# Nanobody substitutions at the surface of 3-deoxy-D-manno-octulosonic acid kinase

The nanobody (VHH) covers a surface of 3-deoxy-D-manno-octulosonic acid kinase where arginine-bearing helices meet acidic strands and their neighbouring loops. All structures and binding outcomes here are computer predictions, not measurements.

Target sequence: MALIEQKISAQQNLFATAEFIGQVTPGWFDVNFWQQQQAITGQAKGRGAAIFIQHQQHQWVLRHYRRGGLVGKFIRDAFWFTGQNRTRVARELNLLAQMREWHLPCPSPVAGRVIQSGLLYRNDILIERIADATDVHDILCKRALTDDQWQSIGRTIRRFHDKQVYHHDLNIHNILLDASDEVWLIDFDKCDIRIGERWKQDNLARLHRSLQKELGKKLGYHFSQSDWLALISGYQP

Starting nanobody: QVQLVESGGGLVQAEGSLRLSCLVSGDIFSFLYLGWYRQAPGKQREFVARIRSDGFISYADSVRGRFTISKDNSKKTLYLQMGSLQPEDTAVYYCRLTSSRAYWGQGTQVTVSS

Modelled complex:
């Protein structure tokens, strides 16, 4: 699965999969375009940049890349341009395409846009929405998972790690369960293929800390150490 | 465009058996998950069984030990062998294949008489 470029102007470049390259337009990355067509079906919680779109038979997520941290307080969404293939959107789309070729449970890539302004760029991504899926954090606010479900999460993380996929921010909000109890990982911004083994334990430790943090904040959060042991048993069968 | 056609449903007495088939008009190798779901009258659609692309199989608790899911890649067909059928297994059975999106068949009726 290869991403195909379409140059719109000196300052605007589009990327898409072969399926969508003949259809993609700059308007696909404009929230108002989709609002005027009454195609917006929802919005992601927390960071309010991601919107859910119904286009024909497709369900998509549109997300605008934003800067975090101290730099984000001054420059919210612009990044140094060092080449089309080094943009955040190009890197995320290419990683998603590779992971889908490996049959990993992640979103399918759709399209992306890069807009250059001087030495800076802004970018947007369009990906397939995971149908009928809920993040595990939201589930744990309401009920426990079974040992089998925790083991499935562990096995799924192991599948990504066996392909050397480094997840920049592996936490409980980036793990989904669908209506069929299939596990999906999301949010592959700043992720890459990374050699070595040590970072794999750091990914697991970050996930463990995110669960413990939520347990400490929320009365009735359905997480225990036996649940963590079940996850680890799925990761290291 | 991918199309899924279920067959093999029908009326069967309790403790009987049926084998459902789902013929895939596309490349079956491109899917992450291949599975069966069912919907009884007045109820929500529920999971029955699934095969992951690497061969891992899962069953709903209500059918474990009685149903067997399998596939034949050369025939582009997903199967559900149903044994020890009970009246509560009466439902429309759907095959579902998932890749970048989910595809559903039209369903096949299974009716188990007491």
């Amino acid at each position: 699965m290869a991403l195909i470029e379409q140059k719109i102007s000196a300052q605007q470049n589009l990327f898409a999969t072969a399926e969508f390259i003949g259809q993609v337009t700059p308007g696909w990355f404009d929230v108002n375009f989709w609002q005027q067509q009454q195609a917006i079906t929802g919005q992601a919680k927390g960071r309010g940049a991601a919107i859910f779109i119904q286009h024909q038979q497709h369900q998509w997520v549109l997300r605008h890349y934003r800067r975090g941290g101290l730099v984000g307080k001054f420059i919210r969404d612009a990044f140094w341009f060092t080449g089309q293939n080094r943009t955040r959107v190009a890197r995320e789309l290419n990683l998603l395409a590779q992971m889908r070729e490996w049959h990993l449970p992640c979103p399918s890539p759709v399209a992306g846009r890069v807009i250059q302004s001087g030495l800076l760029y802004r970018n947007d991504i369009l990906i397939e929405r995971i149908a009928d899926a809920t993040d595990v954090h939201d589930i744990l606010c309401k009920r426990a998972l079974t040992d089998d479900q925790w083991q499935s999460i562990g096995r799924t993380i192991r599948r990504f790690h066996d392909k050397q996929v480094y997840h920049h921010d592996l936490n409980i909000h980036n793990i989904l369960l669908d209506a069929s109890d299939e596990v999906w990982l999301i949010d592959f911004d700043k992720c890459d293929i990374r050699i070595g083994e040590r970072w794999k334990q750091d990914n697991l430790a970050r996930l463990h800390r995110s669960l413990q943090k939520e347990l400490g904040k929320k009365l009735g959060y359905h997480f225990s150490q036996s649940d963590w042991l079940a996850l680890i048993s799925g990761y290291q069968p | 465009q991918v199309q899924l056609v279920e067959s093999g449903g029908g009326l069967v007495q309790a403790e009987g058996s049926l084998r459902l088939s789902c013929l895939v008009s596309g490349d079956i190798f491109s899917f992450l998950y291949l599975g069966w779901y069912r919907q009884a009258p007045g109820k929500q659609r529920e999971f029955v069984a699934r095969i992951r692309s690497d061969g891992f199989i899962s069953y709903a608790d209500s059918v474990r030990g009685r149903f067997t899911i399998s596939k034949d890649n050369s025939k582009k067909t997903l199967y559900l062998q149903m044994g020890s059928l009970q009246p509560e297994d009466t439902a429309v059975y759907y095959c579902r294949l998932t890749s970048s999106r989910a595809y559903w068949g039209q369903g096949t009726q299974v009716t188990v008489s007491s």

Numbering is sequential along each chain and follows no antibody scheme. Each step modifies the running best, initially the starting nanobody, which has no reliable bound position.

## Step 1: Arg52Ser

Arg52 in CDR2, which has no assignable contacts, becomes serine. For predicted binding, Arg52Ser is highly beneficial, and it is carried forward. The nanobody now adopts a defined pose, with Ser52 grazing target Arg159. Removing a positive charge beside this arginine probably relieves repulsion.

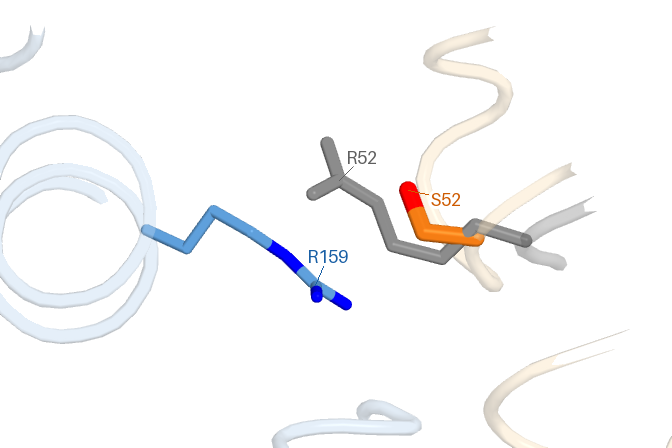
Arg52Ser beside target Arg159, with the old side chain gray, the new one orange and target residues blue. Each close-up shows one of several predicted models, with close polar atoms joined by dashes; the text follows the consensus of the predictions, so the two can differ.

## Step 2: Arg50Trp + Ala102Asn

Arg50 in CDR2 hydrogen-bonds to the backbone of target Ser180 and rests against Glu182, while Ala102 in CDR3 grazes target Ala131. The variant sharply reduces predicted binding and is discarded. No dependable pose remains. Tryptophan may fit poorly at this polar site, but the two effects cannot be separated.

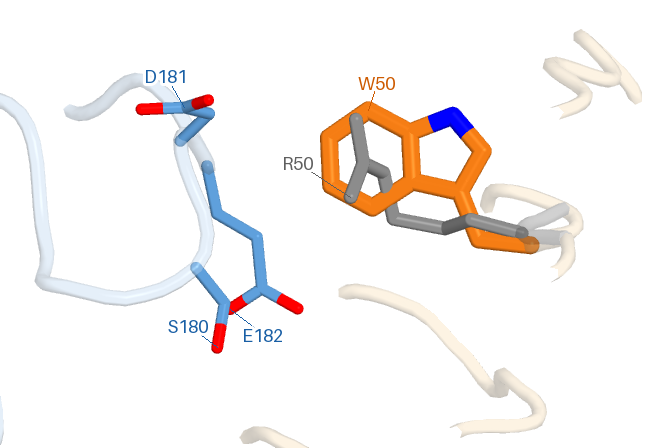
Arg50Trp overlaid on the earlier pose, with target Ser180, Asp181 and Glu182.

## Step 3: Phe29Ser + Ser52Glu

Phe29 in CDR1 hydrogen-bonds through its backbone to target His103, and Ser52 lightly touches target Arg159. Our model suggests that the pair enhances recognition, and both substitutions are kept.

Glu52 forms salt bridges with target Arg155 and Arg159, whereas Ser29 only brushes His103. Binder Leu32 and Arg96 gain packing against target Leu104 and Glu182, respectively, and binder Ser100 loses a backbone hydrogen bond to target Ala131. Charge pairing is a plausible cause of the gain, although neither substitution is tested alone.

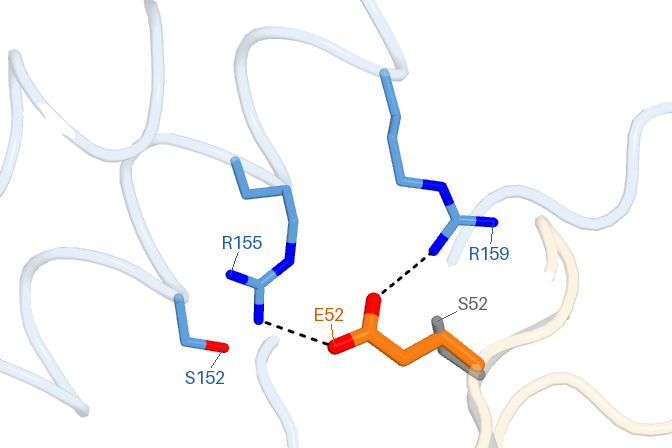
Ser52Glu with target Ser152, Arg155 and Arg159.

## Step 4: Ser100Gly

Ser100 in CDR3 hydrogen-bonds to target Arg100 and lies against Glu128. With glycine here, predicted binding moves upward, and the variant becomes the running best. The backbone hydrogen bond to target Ala131 returns, perhaps because glycine lets the loop bend more freely. Binder Asp61 also moves away from the like-charged target Asp148, while target Glu182 loses its packing with binder Arg96 and its hydrogen bond with binder Thr98.

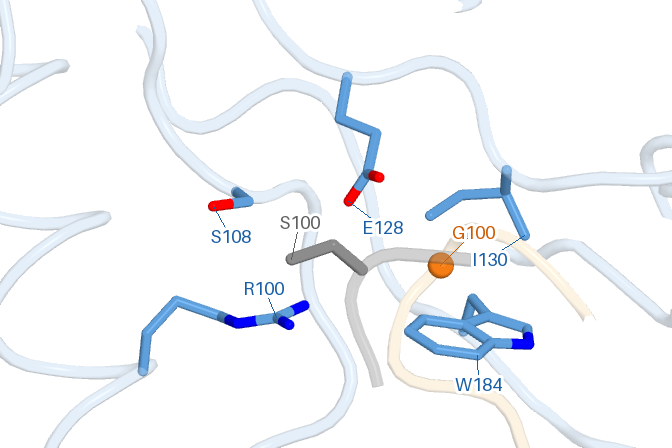
Ser100Gly with target Arg100, Glu128, Ile130 and Trp184.

## Step 5: Arg96Leu

Arg96 in CDR3 forms salt bridges with target Asp178 and Glu182, and both touches and hydrogen-bonds to Ser180. For predicted binding, Arg96Leu is strongly detrimental, so arginine stays. Leucine scarcely reaches Ser180 and Glu182. New contacts from binder Tyr37 and Thr98 apparently cannot replace the lost charge pairing.

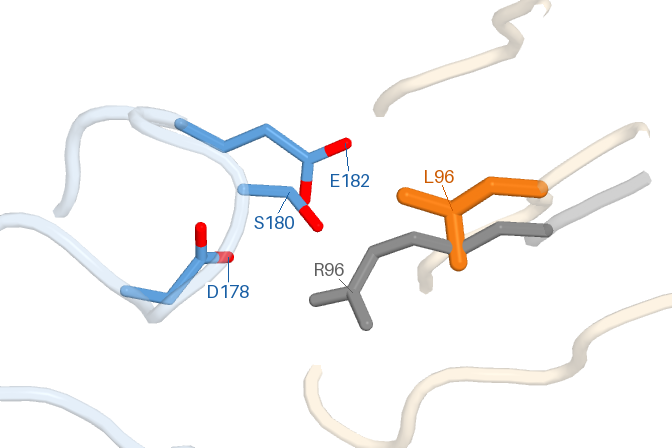
Arg96Leu with target Asp178, Ser180 and Glu182.

## Step 6: Tyr33Lys

Tyr33 in CDR1 sits against target Pro105, Glu182 and Trp184 and hydrogen-bonds to the Val183 backbone. Relative to the running best, Tyr33Lys greatly reduces modelled binding and is dropped. Lysine still meets Glu182 and Trp184, but the hydrogen bond disappears, and neither it nor binder Leu32 packs against Pro105. A flexible chain seems a poor replacement for the broad ring.

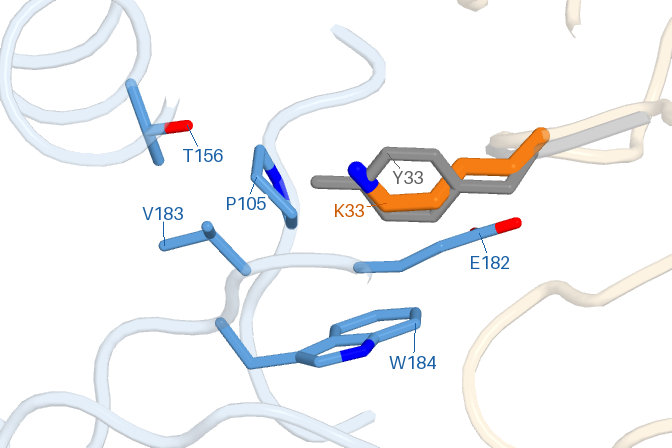
Tyr33Lys with target Pro105, Glu182, Val183 and Trp184.

## Step 7: Glu52Met + Thr98Ser

Glu52 pairs with target Arg155 and Arg159, and Thr98 in CDR3 skims target Glu182 and Trp184. Our model suggests that the combination hinders recognition, and it is not kept. Met52 only grazes Arg155, Ser98 remains peripheral, and binder Arg101 gains a hydrogen bond to target Gln57. The missing salt bridges may explain the decline, though Ser98 could contribute.

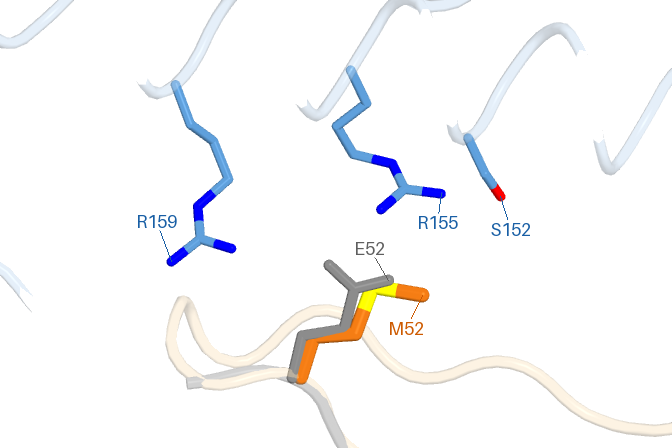
Glu52Met with target Ser152, Arg155 and Arg159.

## Step 8: Ser99Asp

Ser99 in CDR3 hydrogen-bonds through its backbone to target Arg100. With aspartate, predicted binding shows essentially no shift, and the running best stands. Asp99 keeps that bond and adds no salt bridge, which suggests that the backbone does the work here.

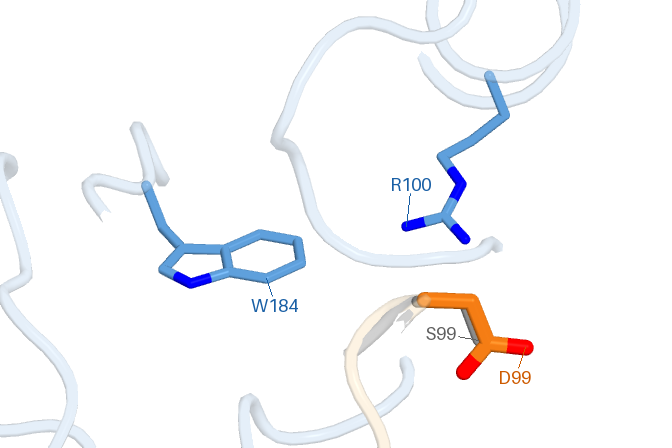
Ser99Asp with target Arg100 and Trp184.

## Step 9: Arg96Tyr + Arg101Trp

Arg96 bridges target Asp178 and Glu182, while Arg101, also in CDR3, lies along target Gln57 and hydrogen-bonds to its backbone. For computed binding, the pair is severely detrimental and is rejected. The nanobody can no longer be placed reliably. Losing the Arg96 salt bridges probably contributes, as in step 5, but the share due to Trp101 is unknown.

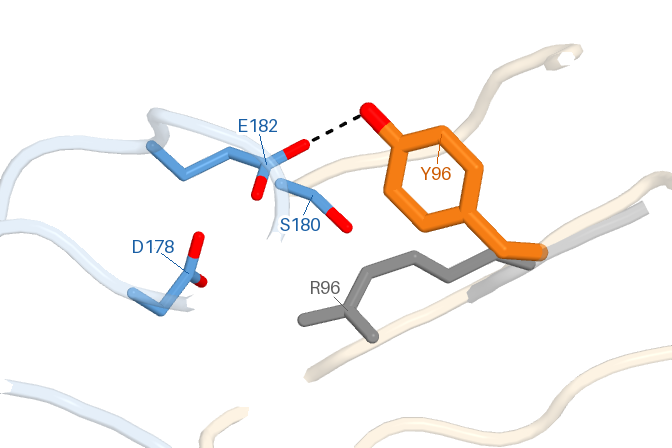
Arg96Tyr with target Asp178, Ser180 and Glu182.

## Step 10: Tyr33Arg

Arginine replaces the tyrosine that contacts target Pro105, Glu182, Val183 and Trp184. The variant lowers predicted binding steeply, so Tyr33 stays. Arg33 keeps most of these contacts and adds a salt bridge to Glu182, but it loses Trp184 and lies near target Arg159. Lost aromatic packing and charge repulsion likely outweigh the new bridge.

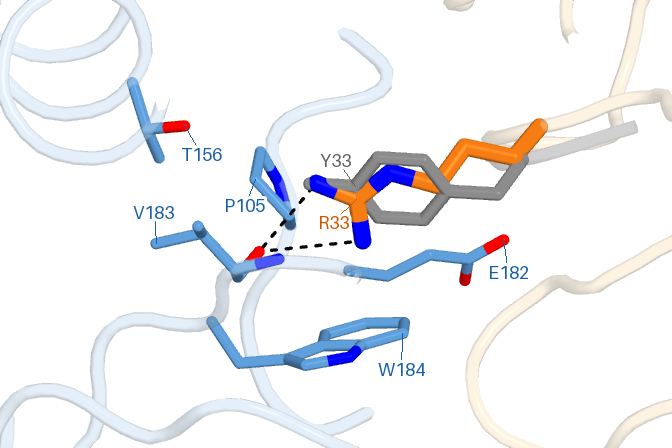
Tyr33Arg with target Pro105, Glu182, Val183 and Trp184.

## Step 11: Arg50Ser + Glu52Asn

Arg50 contacts target Ser180 and Glu182, and Glu52 pairs with target Arg155 and Arg159. Our model suggests that these substitutions greatly hinder recognition, and neither is kept.

Ser50 hydrogen-bonds to Glu182, but Asn52 merely brushes Arg159, and binder Arg96 loses its bridge to Glu182. Near target Asp148, binder Arg64 gains a salt bridge while binder Asp61 brings a like charge. Weaker charge pairing at the main site is a likely cause, with neither substitution isolated.

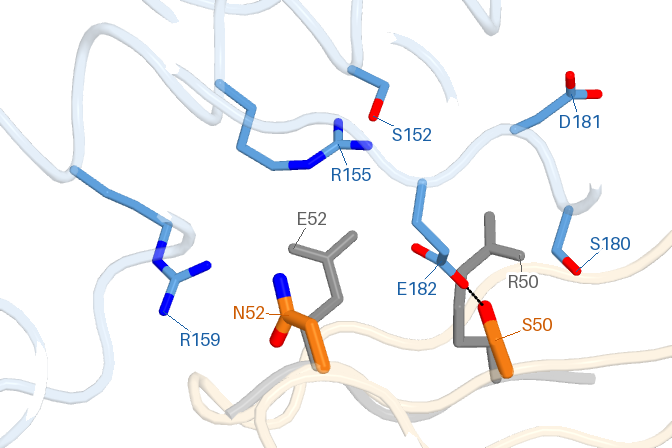
Arg50Ser + Glu52Asn with target Arg155, Arg159, Ser180 and Glu182.

## Step 12: Leu32Glu + Arg96Lys

Leu32 in CDR1 nestles against target His103, Pro105 and Trp184, and Arg96 engages target Asp178, Ser180 and Glu182. For predicted binding, the pair is highly detrimental and is discarded.

Lys96 reproduces the arginine's contacts. Glu32 gains a salt bridge to target Arg100 but leaves Pro105 and Trp184. Binder Asp54 loses its bridge to target Arg159, and binder Gly100 its bond to target Ala131. Charge at a nonpolar site may be costly, although lysine cannot be assumed harmless.

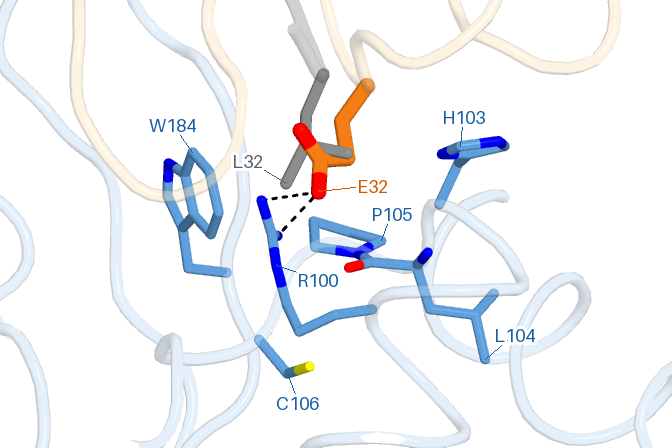
Leu32Glu with target Arg100, His103, Pro105 and Trp184.

## Step 13: Thr98Val

Thr98 makes only glancing contact with target Glu182 and Trp184. With valine, predicted binding moves downward, so threonine stays. Val98 packs against Trp184, and binder Ser30, Tyr37 and Arg50 gain contacts. However, binder Asp54, Arg96 and Gly100 lose polar links to target Arg159, Ser180 and Ala131, respectively, which may cost more than the additions return.

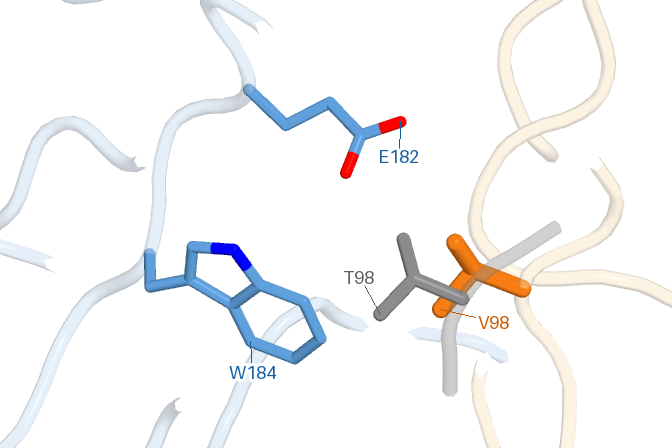
Thr98Val with target Glu182 and Trp184.

## Step 14: Ser29Pro

Ser29 just reaches target His103. Relative to the running best, Ser29Pro sharply reduces expected binding and is dropped. Proline makes no persistent contact. Binder Tyr37 and Thr98 gain hydrogen bonds, but Gly100 loses its bond to target Ala131 and Asp54 its packing against target Arg159. The small local change does not explain the drop, though proline may distort CDR1.

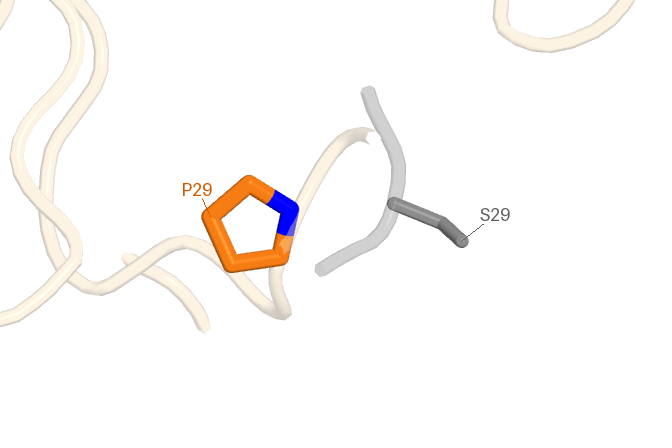
Ser29Pro with the old binder overlaid on the new pose and no target residue near enough to draw.

## Step 15: Leu32Tyr

Leu32 rests against target His103, Pro105 and Trp184. Our model suggests that Leu32Tyr hinders recognition, so leucine is retained. Tyrosine keeps these partners, adds packing with target Arg100 and Leu104, and hydrogen-bonds to Arg100. These richer contacts do not account for the decline.

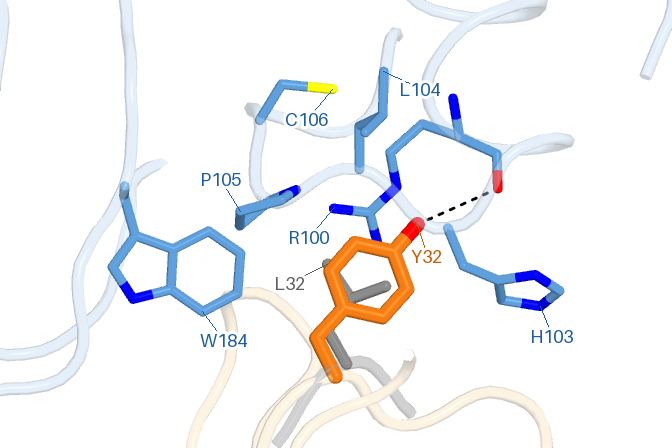
Leu32Tyr with target Arg100, His103, Leu104, Pro105 and Trp184.

## Step 16: Tyr33Thr

Tyr33 spans target Pro105, Glu182 and Trp184 and reaches the Val183 backbone. With threonine, predicted binding moves steeply downward, and the variant is rejected. Thr33 touches and hydrogen-bonds to Glu182 alone, and binder Leu32 loses Pro105. Threonine retains a hydroxyl but, like lysine and arginine, lacks the ring this site appears to need.

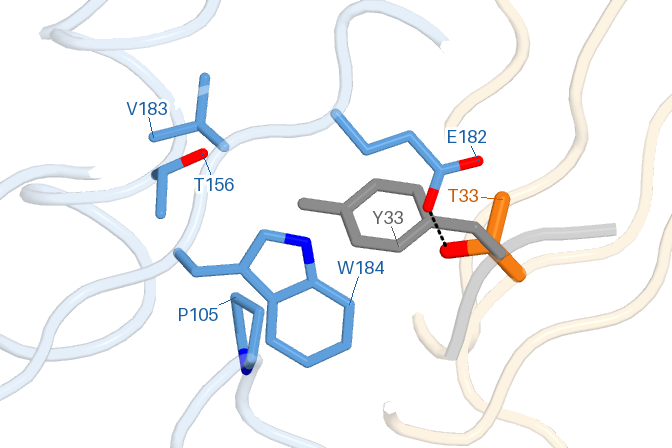
Tyr33Thr with target Pro105, Glu182, Val183 and Trp184.

## Step 17: Phe56Ile

Phe56 in CDR2 lies against target Arg155. For predicted binding, Phe56Ile is detrimental and is not kept. Isoleucine touches the same residue, so the difference may lie in the attraction between an aromatic face and arginine's charged group.

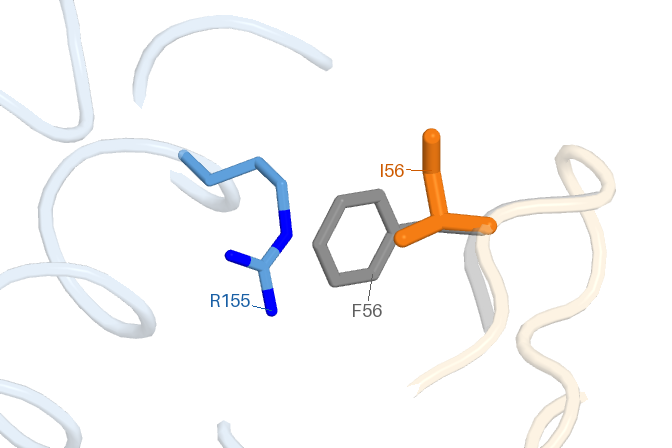
Phe56Ile with target Arg155.

## The resulting design and the target's preferences

The overall best is the step 4 design, which carries Phe29Ser + Arg52Glu + Ser100Gly relative to the start. Its predicted binding is far better, and its interface is modelled with confidence.

Final nanobody: QVQLVESGGGLVQAEGSLRLSCLVSGDISSFLYLGWYRQAPGKQREFVARIESDGFISYADSVRGRFTISKDNSKKTLYLQMGSLQPEDTAVYYCRLTSGRAYWGQGTQVTVSS

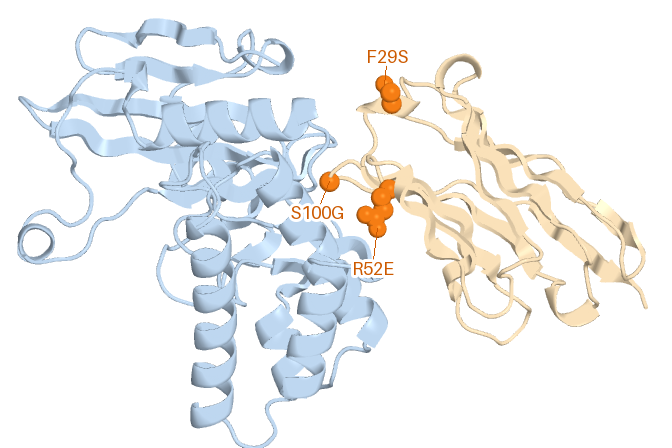
The whole complex, with the target pale blue, the binder pale orange and the substituted side chains as orange spheres.

The predictions favor a packed centre flanked by complementary charges. Binder Leu32 and Tyr33 cover target Pro105 and Trp184, with a moderate nonpolar side chain preferred at 32 and a hydrogen-bonding aromatic at 33. On one side, acidic Glu52 and Asp54 and aromatic Phe56 meet the target helix bearing Arg155 and Arg159. On the other, basic Arg96 pairs with target Asp178 and Glu182, supported by binder Arg50. Glycine at binder position 100 appears to permit backbone pairing with target Ala131.

The predictions disfavor arginine at binder position 52, proline at 29, removing the ring at 33 or 56, and removing the charge at 96. Extra contacts alone are a poor guide, since Tyr32 and Val98 both add packing yet lower predicted binding.